# Designing a minibinder against AseR

The target is the HTH-type transcriptional repressor AseR from Moorellaceae.

Target sequence: MTLKEWEKTFKALGQHLRLRIIALLAEQELCVCELEEILGITQPAISQHLRVLKEADLVWEEKVSQWVFYHLNKEKLAAVLQGWLAYLDVPLAEKKEFTADYHKLLQLLENPKVACRPPRKRGSKDGDR

Starting binder: SAEEAENLLLKKQSEVMKEEKDLMKELGFSEDKIDKALDEIMELEEEQYDEFEAYMEENPGLSFEEYVAKIDKMIAELKEKSLKVVKAHQ

Predicted complex (target, then binder):
Amino acid sequence: MTLKEWEKTFKALGQHLRLRIIALLAEQELCVCELEEILGITQPAISQHLRVLKEADLVWEEKVSQWVFYHLNKEKLAAVLQGWLAYLDVPLAEKKEFTADYHKLLQLLENPKVACRPPRKRGSKDGDR
Amino acid sequence: SAEEAENLLLKKQSEVMKEEKDLMKELGFSEDKIDKALDEIMELEEEQYDEFEAYMEENPGLSFEEYVAKIDKMIAELKEKSLKVVKAHQ
């Protein structure tokens, strides 16, 4: 996964109504009218939130006749969250997208441009934590 | 309670979104323009919700009626800003 893909997922999750919708869909697939009844939120507002979740691939639609049932994509959600934690465990030196940032970090650790903090012992990234 | 006040704000915000969607349909906006305008209105609502949470944290002893008064002022502001969003996409 890319940082852009994680950003999209976290933006989709980072809203109080969308978290409530996700929690409800984790319990039961629901249509917009049922979500309106439970949440007391108008159908256009719910549909807009569901659109954000669907565009992030966090929900999917099951069409049954004239009804649309929304399902939580629980496997996608788990994979995104677990993948993010695993990504953070990879040393920054091994992340191609951070080559320039990592170089700047090494320069700062050797030659601080601003004396904002006293020198201190720095931890090494060796995977023991 | 503070939880009842938050739910009331969310309900009233959702009514504003419905009203603006209905208006844009009446004005003949394309589906793409409606979706984009509603995305901007949703962003305004999220900012307003965060503002209201901060207000409650700063004023924890207010009654439900006092919170309703604040909500009504915030909804009036949301309606003004939402109409500007609709006009910007017209």

All structures and binding effects here are computed predictions that only experiments could confirm.

## Variant 1: D35E and E46R

The starting binder is the baseline until a variant beats it. Its D35 and E46, on helix 2, form salt bridges with target R51 and R18 respectively. How do D35E and E46R affect the predicted favourability of binding?

Result: It drops sharply. No reliable pose emerges, though placing arginine near target R18 plausibly turns attraction into repulsion.

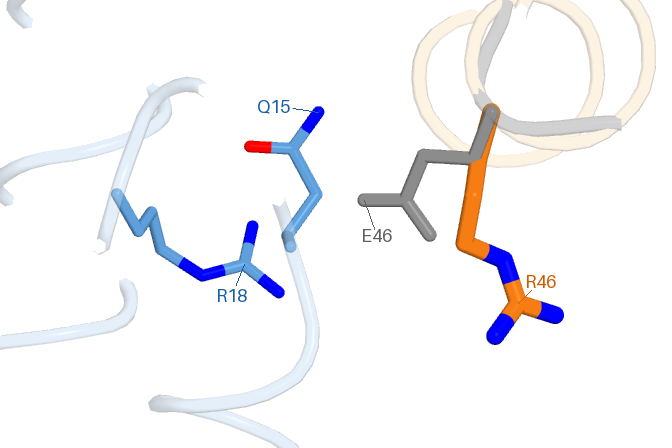
E46R overlaid on the baseline pose, with the old side chain gray, the new orange, and target Q15 and R18 blue. These views use one predicted model apiece and draw its polar contacts as dashes; the discussion ignores those that don't recur across predictions.

## Variant 2: M17F and Y49T

Binder M17, on helix 1, rests against target A45 and Q48; Y49, on helix 2, meets target H16. Is M17F/Y49T predicted to bind better, worse or the same?

Result: Far worse. F17 adds target P44, but T49 loses contact, suggesting that threonine is too short to replace the ring.

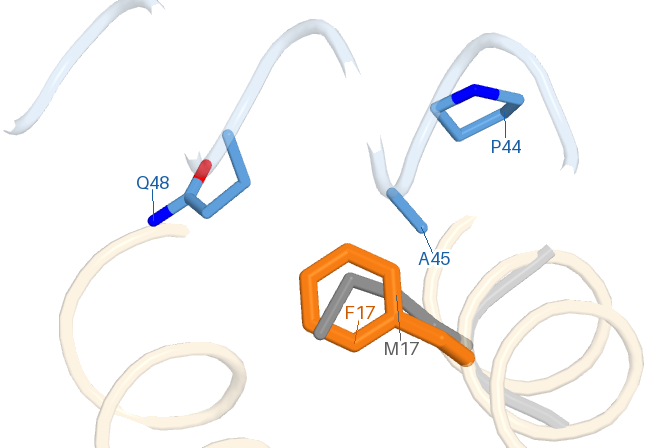
M17F beside target P44, A45 and Q48.

## Variant 3: K11S and L38Q

Binder K11, on helix 1, grazes target G40 and I41; L38, on helix 2, lies against target Q48. True or false: K11S/L38Q boosts predicted affinity.

Result: False; it falls steeply. S11 hydrogen-bonds to target G40's backbone and Q38 keeps its contact, but M17 and D35 lose theirs with target Q48, perhaps outweighing the gain.

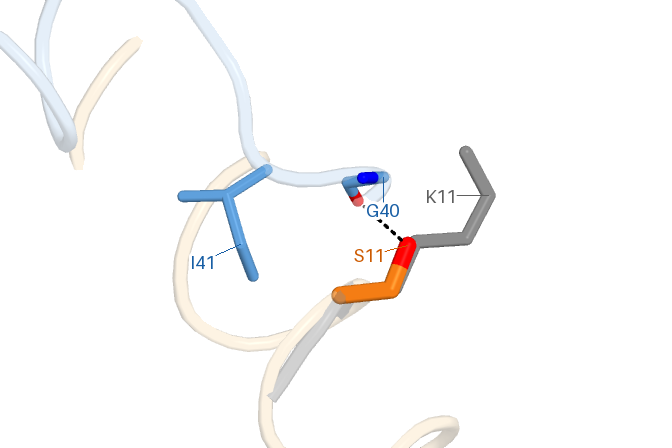
K11S beside target G40 and I41.

## Variant 4: K21Y, D35H and E43A

Binder K21, on helix 1, touches target P44, D35 pairs with target R51, and E43 has no lasting contact. Is K21Y/D35H/E43A a poorer predicted binder than the baseline?

Result: No, a better one, and all three mutations enter the baseline. Y21 meets target P44, while H35 trades the salt bridge for another hydrogen bond to target Q48. That bond or an aromatic ring against proline may help, but no mutation is tested alone.

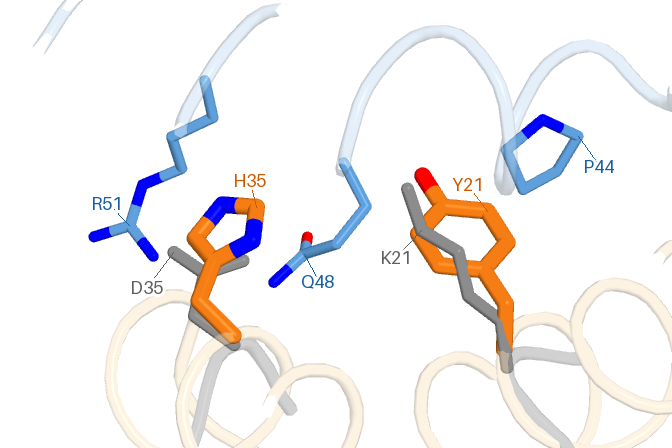
D35H and K21Y with target P44, Q48 and R51.

## Variant 5: L10K and M17I

On binder helix 1, L10 contacts target L17, and M17 contacts target A45. How do L10K and M17I affect the computed favourability of binding?

Result: It goes far down. I17 reaches target P44 and A45, but K10 only skims target Q15 and I41, and Y49 leaves target H16. Lysine may be unwelcome near target R20.

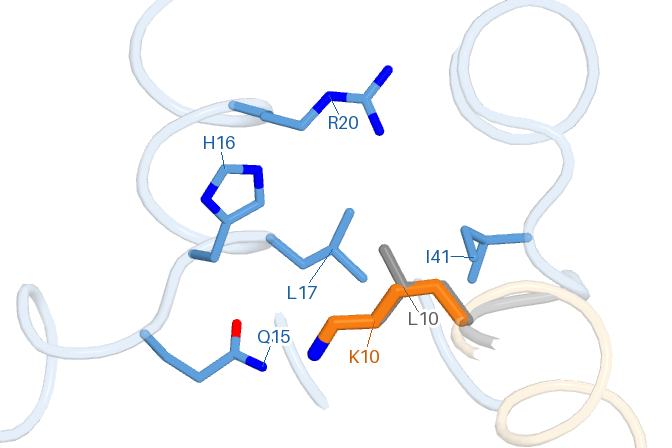
L10K among target Q15, H16, L17, R20 and I41.

## Variant 6: L38Y and D39Y

Binder L38 leans on target Q48, to which D39 hydrogen-bonds. Is L38Y/D39Y expected to bind better, worse or the same?

Result: Worse. Y38 keeps the contact, Y39 meets target V52, and binder E31 and D32 engage target R51. Losing hydrogen bonds from positions 35 and 39 to target Q48 may cost more.

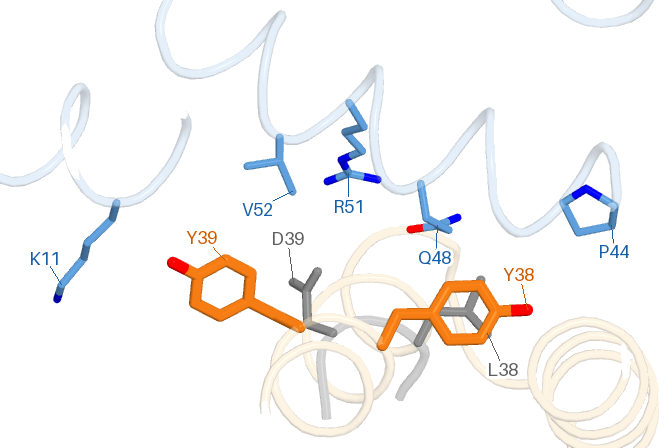
D39Y and L38Y near target Q48, R51 and V52.

## Variant 7: K11N and D39L

Binder K11 brushes target G40 and I41, while D39 hydrogen-bonds to target Q48. True or false: K11N/D39L raises modelled affinity.

Result: False; it drops greatly. N11 bonds to target G40's backbone, but L39 only grazes target Q48 and V52. Leucine's side chain cannot hydrogen-bond, a likely cost.

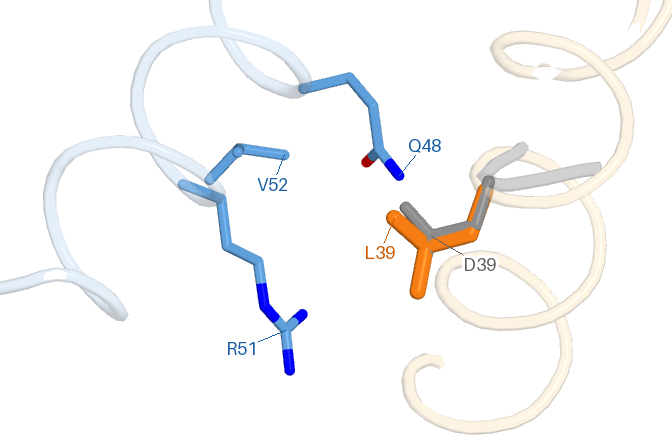
D39L near target Q48, R51 and V52.

## Variant 8: Y21Q and L38E

Binder Y21 sits against target P44, and L38 against target Q48. Is Y21Q/L38E a poorer predicted binder?

Result: Yes, much poorer. Both contacts persist and E38 gains a salt bridge to target R51, but H35 loses both hydrogen bonds to target Q48. That loss or the missing ring may be responsible.

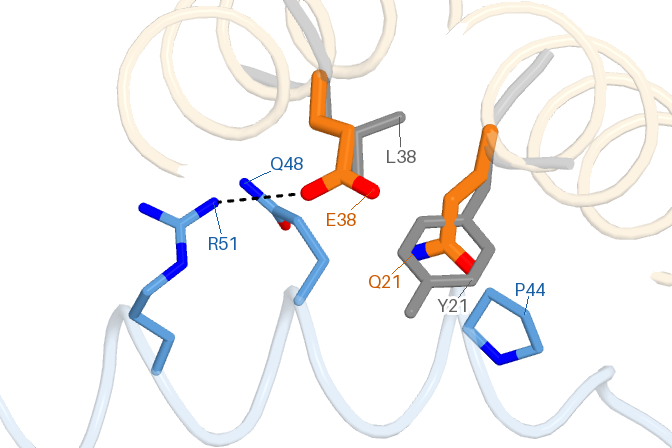
L38E and Y21Q with target P44, Q48 and R51.

## Variant 9: M17A, E46D and Y49F

Binder M17 touches target A45, E46 engages target Q15 and R18, and Y49 meets target H16. How does M17A/E46D/Y49F affect the predicted favourability of binding?

Result: It goes down. F49 keeps its contact, and D46 swaps the salt bridge for a hydrogen bond to target Q15. A17 loses contact, so reduced packing may contribute.

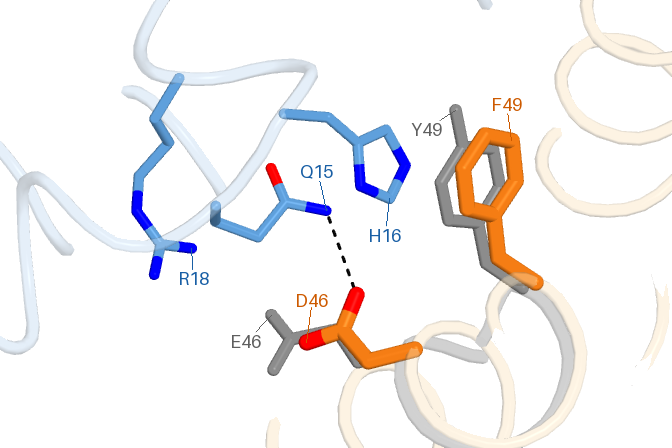
E46D and Y49F with target Q15, H16 and R18.

## Variant 10: M17Q and L38F

Binder M17 and L38 lie against target A45 and Q48 respectively. Is M17Q/L38F modelled to bind better, worse or the same?

Result: Much worse. Both contacts survive, yet H35 and D39 lose their hydrogen bonds to target Q48. The bulky ring may disturb that network.

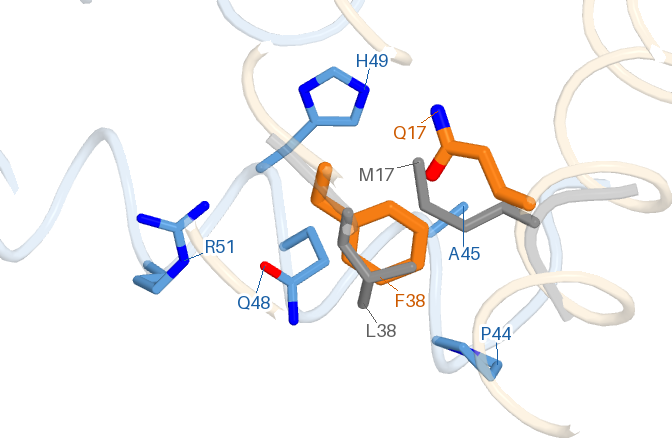
M17Q and L38F near target A45, Q48 and R51.

## Variant 11: N7S and D39E

Binder N7, on helix 1, just reaches target R20, and D39 hydrogen-bonds to target Q48. True or false: N7S/D39E boosts computed affinity.

Result: False; it declines. S7 has no stable contact, while the longer E39 loses the bond and approaches target E55, probably causing repulsion.

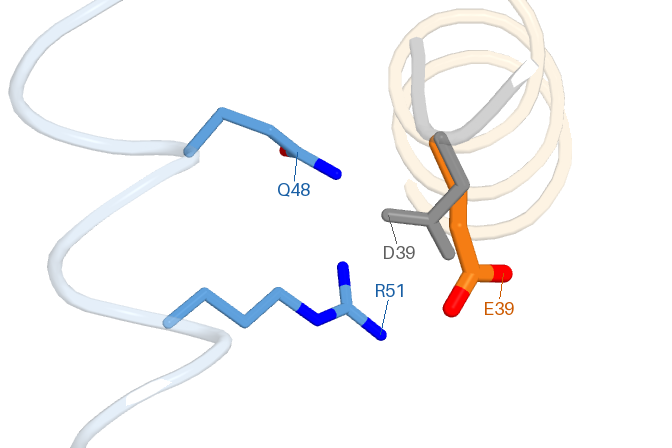
D39E beside target Q48 and R51.

## Variant 12: S14A, E15K and Y21S

On binder helix 1, S14 nestles against target loop residues I41 and T42, hydrogen-bonding twice to the latter. E15 grazes target T42, and Y21 contacts target P44. Is S14A/E15K/Y21S a poorer predicted binder?

Result: Yes, far poorer. Without a dependable pose, blaming the lost serine hydroxyl or tyrosine ring remains conjecture.

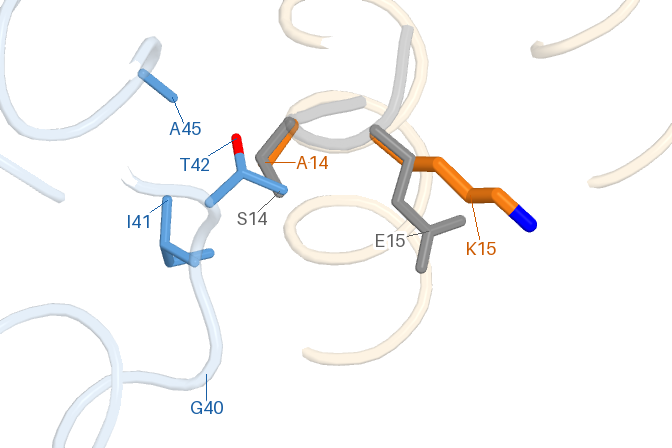
S14A and E15K with target G40, I41, T42 and A45.

## Variant 13: L10I, M17N and D39N

Binder L10, M17 and D39 contact target L17, A45 and Q48 respectively. How does L10I/M17N/D39N affect the modelled favourability of binding?

Result: It falls heavily. All three keep their partners, but E46 loses target Q15 and R18. The local contacts do not explain so large a drop.

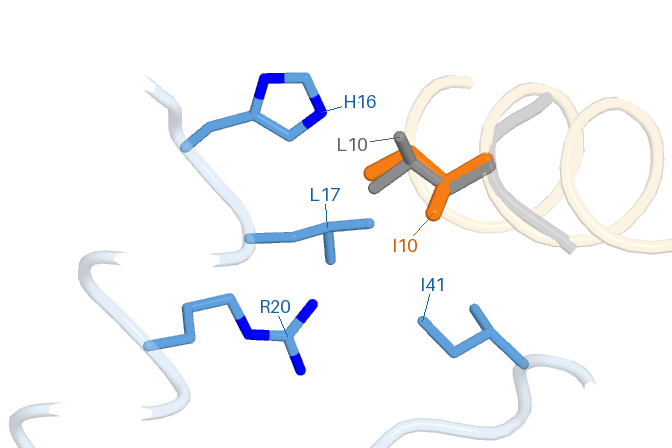
L10I among target H16, L17, R20 and I41.

## Variant 14: K11L and K18A

Binder K11 skims target G40 and I41, while K18, further along helix 1, rests on target T42 and P44. Is K11L/K18A predicted to bind better, worse or the same?

Result: Worse. The partners are unchanged, leaving the cause unclear, although alanine offers less packing surface than lysine.

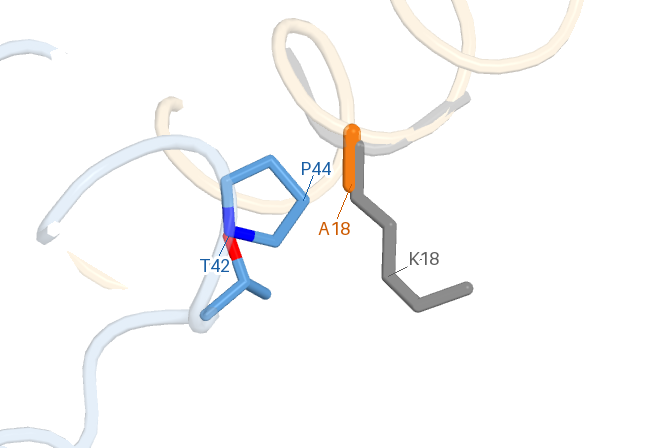
K18A beside target T42 and P44.

## Variant 15: S1G and S14A

The binder's terminal S1 has no lasting contact, whereas S14 hydrogen-bonds twice to target T42. True or false: S1G/S14A increases predicted affinity.

Result: False; it plunges. G1 stays unengaged, while A14 keeps its backbone hydrogen bond but loses the side-chain bond to target T42. The missing hydroxyl is the likelier cause.

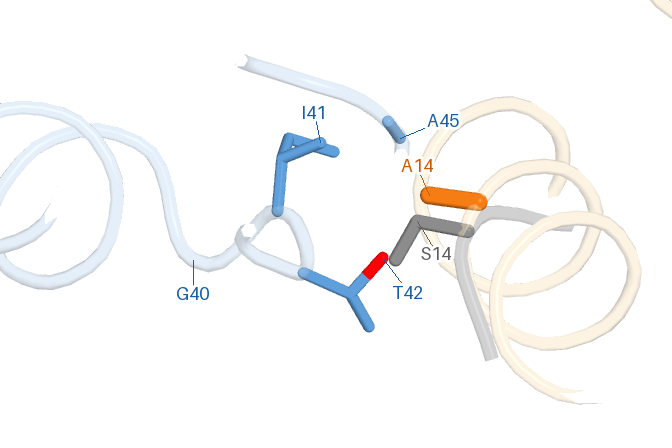
S14A with target G40, I41, T42 and A45.

## Variant 16: L10I, K11L and M17Q

Binder L10 touches target L17, K11 brushes target G40 and I41, and M17 meets target A45. Is L10I/K11L/M17Q expected to bind more poorly?

Result: Yes, by a wide margin. These contacts all remain and I10 adds target H16, so they offer no explanation.

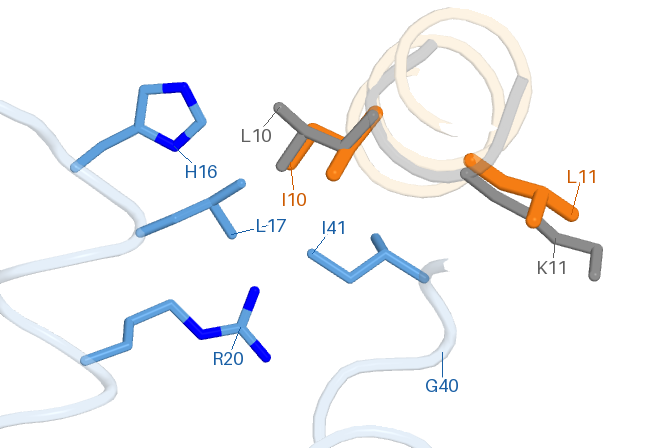
L10I and K11L near target H16, L17, G40 and I41.

## Variant 17: M42L and E46D

On binder helix 2, M42 contacts target Q48, H49 and V52, while E46 touches target Q15 and pairs with target R18. How does M42L/E46D affect the computed favourability of binding?

Result: It is about the same, so the baseline stays. L42 loses only target V52. D46 hydrogen-bonds to target Q15 and H35 to target R51, perhaps offsetting the lost salt bridge.

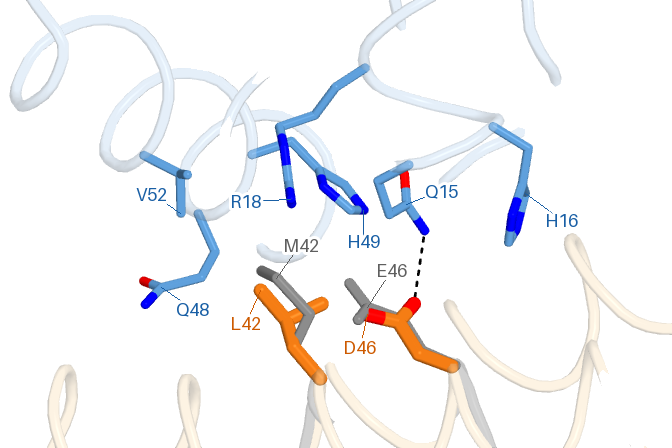
M42L and E46D near target Q15, R18, Q48, H49 and V52.

## Variant 18: S14T and D39S

Binder S14 and D39 hydrogen-bond to target T42 and Q48 respectively. Is S14T/D39S predicted to bind better, worse or the same?

Result: Far worse. S39 keeps its bond. T14 adds target A45 but loses the bond to target T42's backbone, possibly because its extra methyl misorients the hydroxyl.

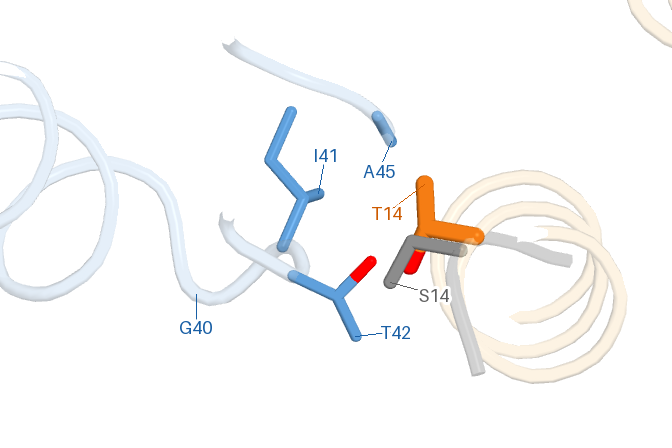
S14T with target G40, I41, T42 and A45.

## Variant 19: L10D and E46D

Binder L10 rests against target L17, and E46 engages target Q15 and R18. True or false: L10D/E46D boosts predicted affinity.

Result: True, it rises, and both mutations are kept. D10 still touches target L17 and adds packing and a hydrogen bond with target H16, while D46 bonds to target Q15. Since E46D brings no gain in variants 9 and 17, D10 may contribute more, though neither is isolated.

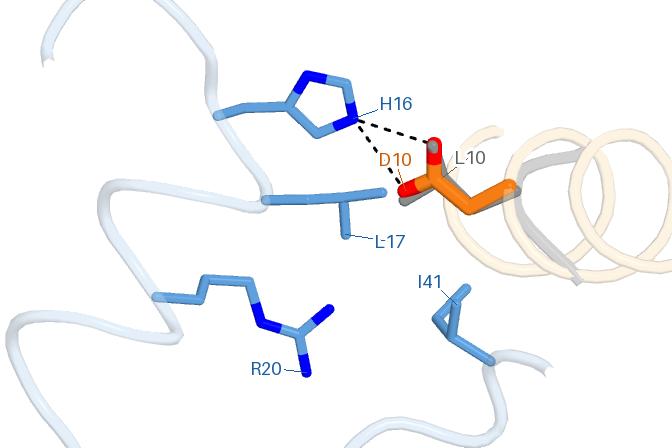
L10D among target H16, L17, R20 and I41.

## The final design

Variant 19 is the best overall. It carries L10D, K21Y, D35H, E43A and E46D, and is predicted to bind far better than the start.

Final binder: SAEEAENLLDKKQSEVMKEEYDLMKELGFSEDKIHKALDEIMALEDEQYDEFEAYMEENPGLSFEEYVAKIDKMIAELKEKSLKVVKAHQ

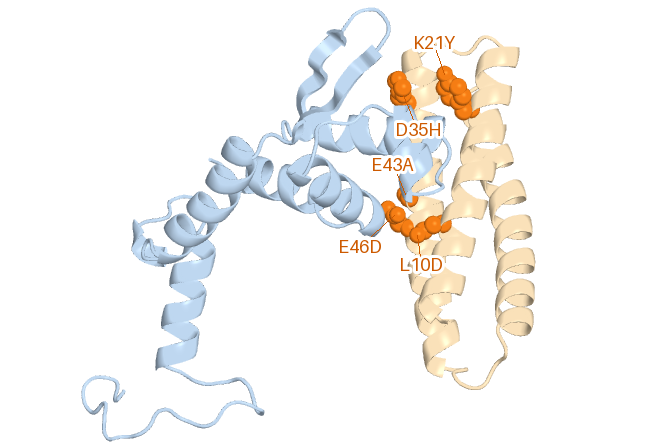
The final complex, with the target pale blue, the binder pale orange and the mutated side chains as orange spheres.

## What AseR wants from a binder

On binder helix 1, the predictions favour serine at 14, whose hydroxyl reaches target T42's backbone, and aspartate at 10 beside target H16. Binder M17, K18 and Y21 supply large side chains that cover target T42, P44 and A45.

On helix 2, they favour surrounding target Q48 with hydrogen bonds from H35 and D39 and nonpolar packing from L38 and M42, although leucine appears tolerable at 42. Position 46 suits an acid near target Q15 and R18, and 49 an aromatic ring against target H16.

The predictions discourage positive charge at binder positions 10 and 46, alanine or threonine at 14, and replacing M17, L38 or D39. Because every variant combines mutations, these single-position preferences remain inferences.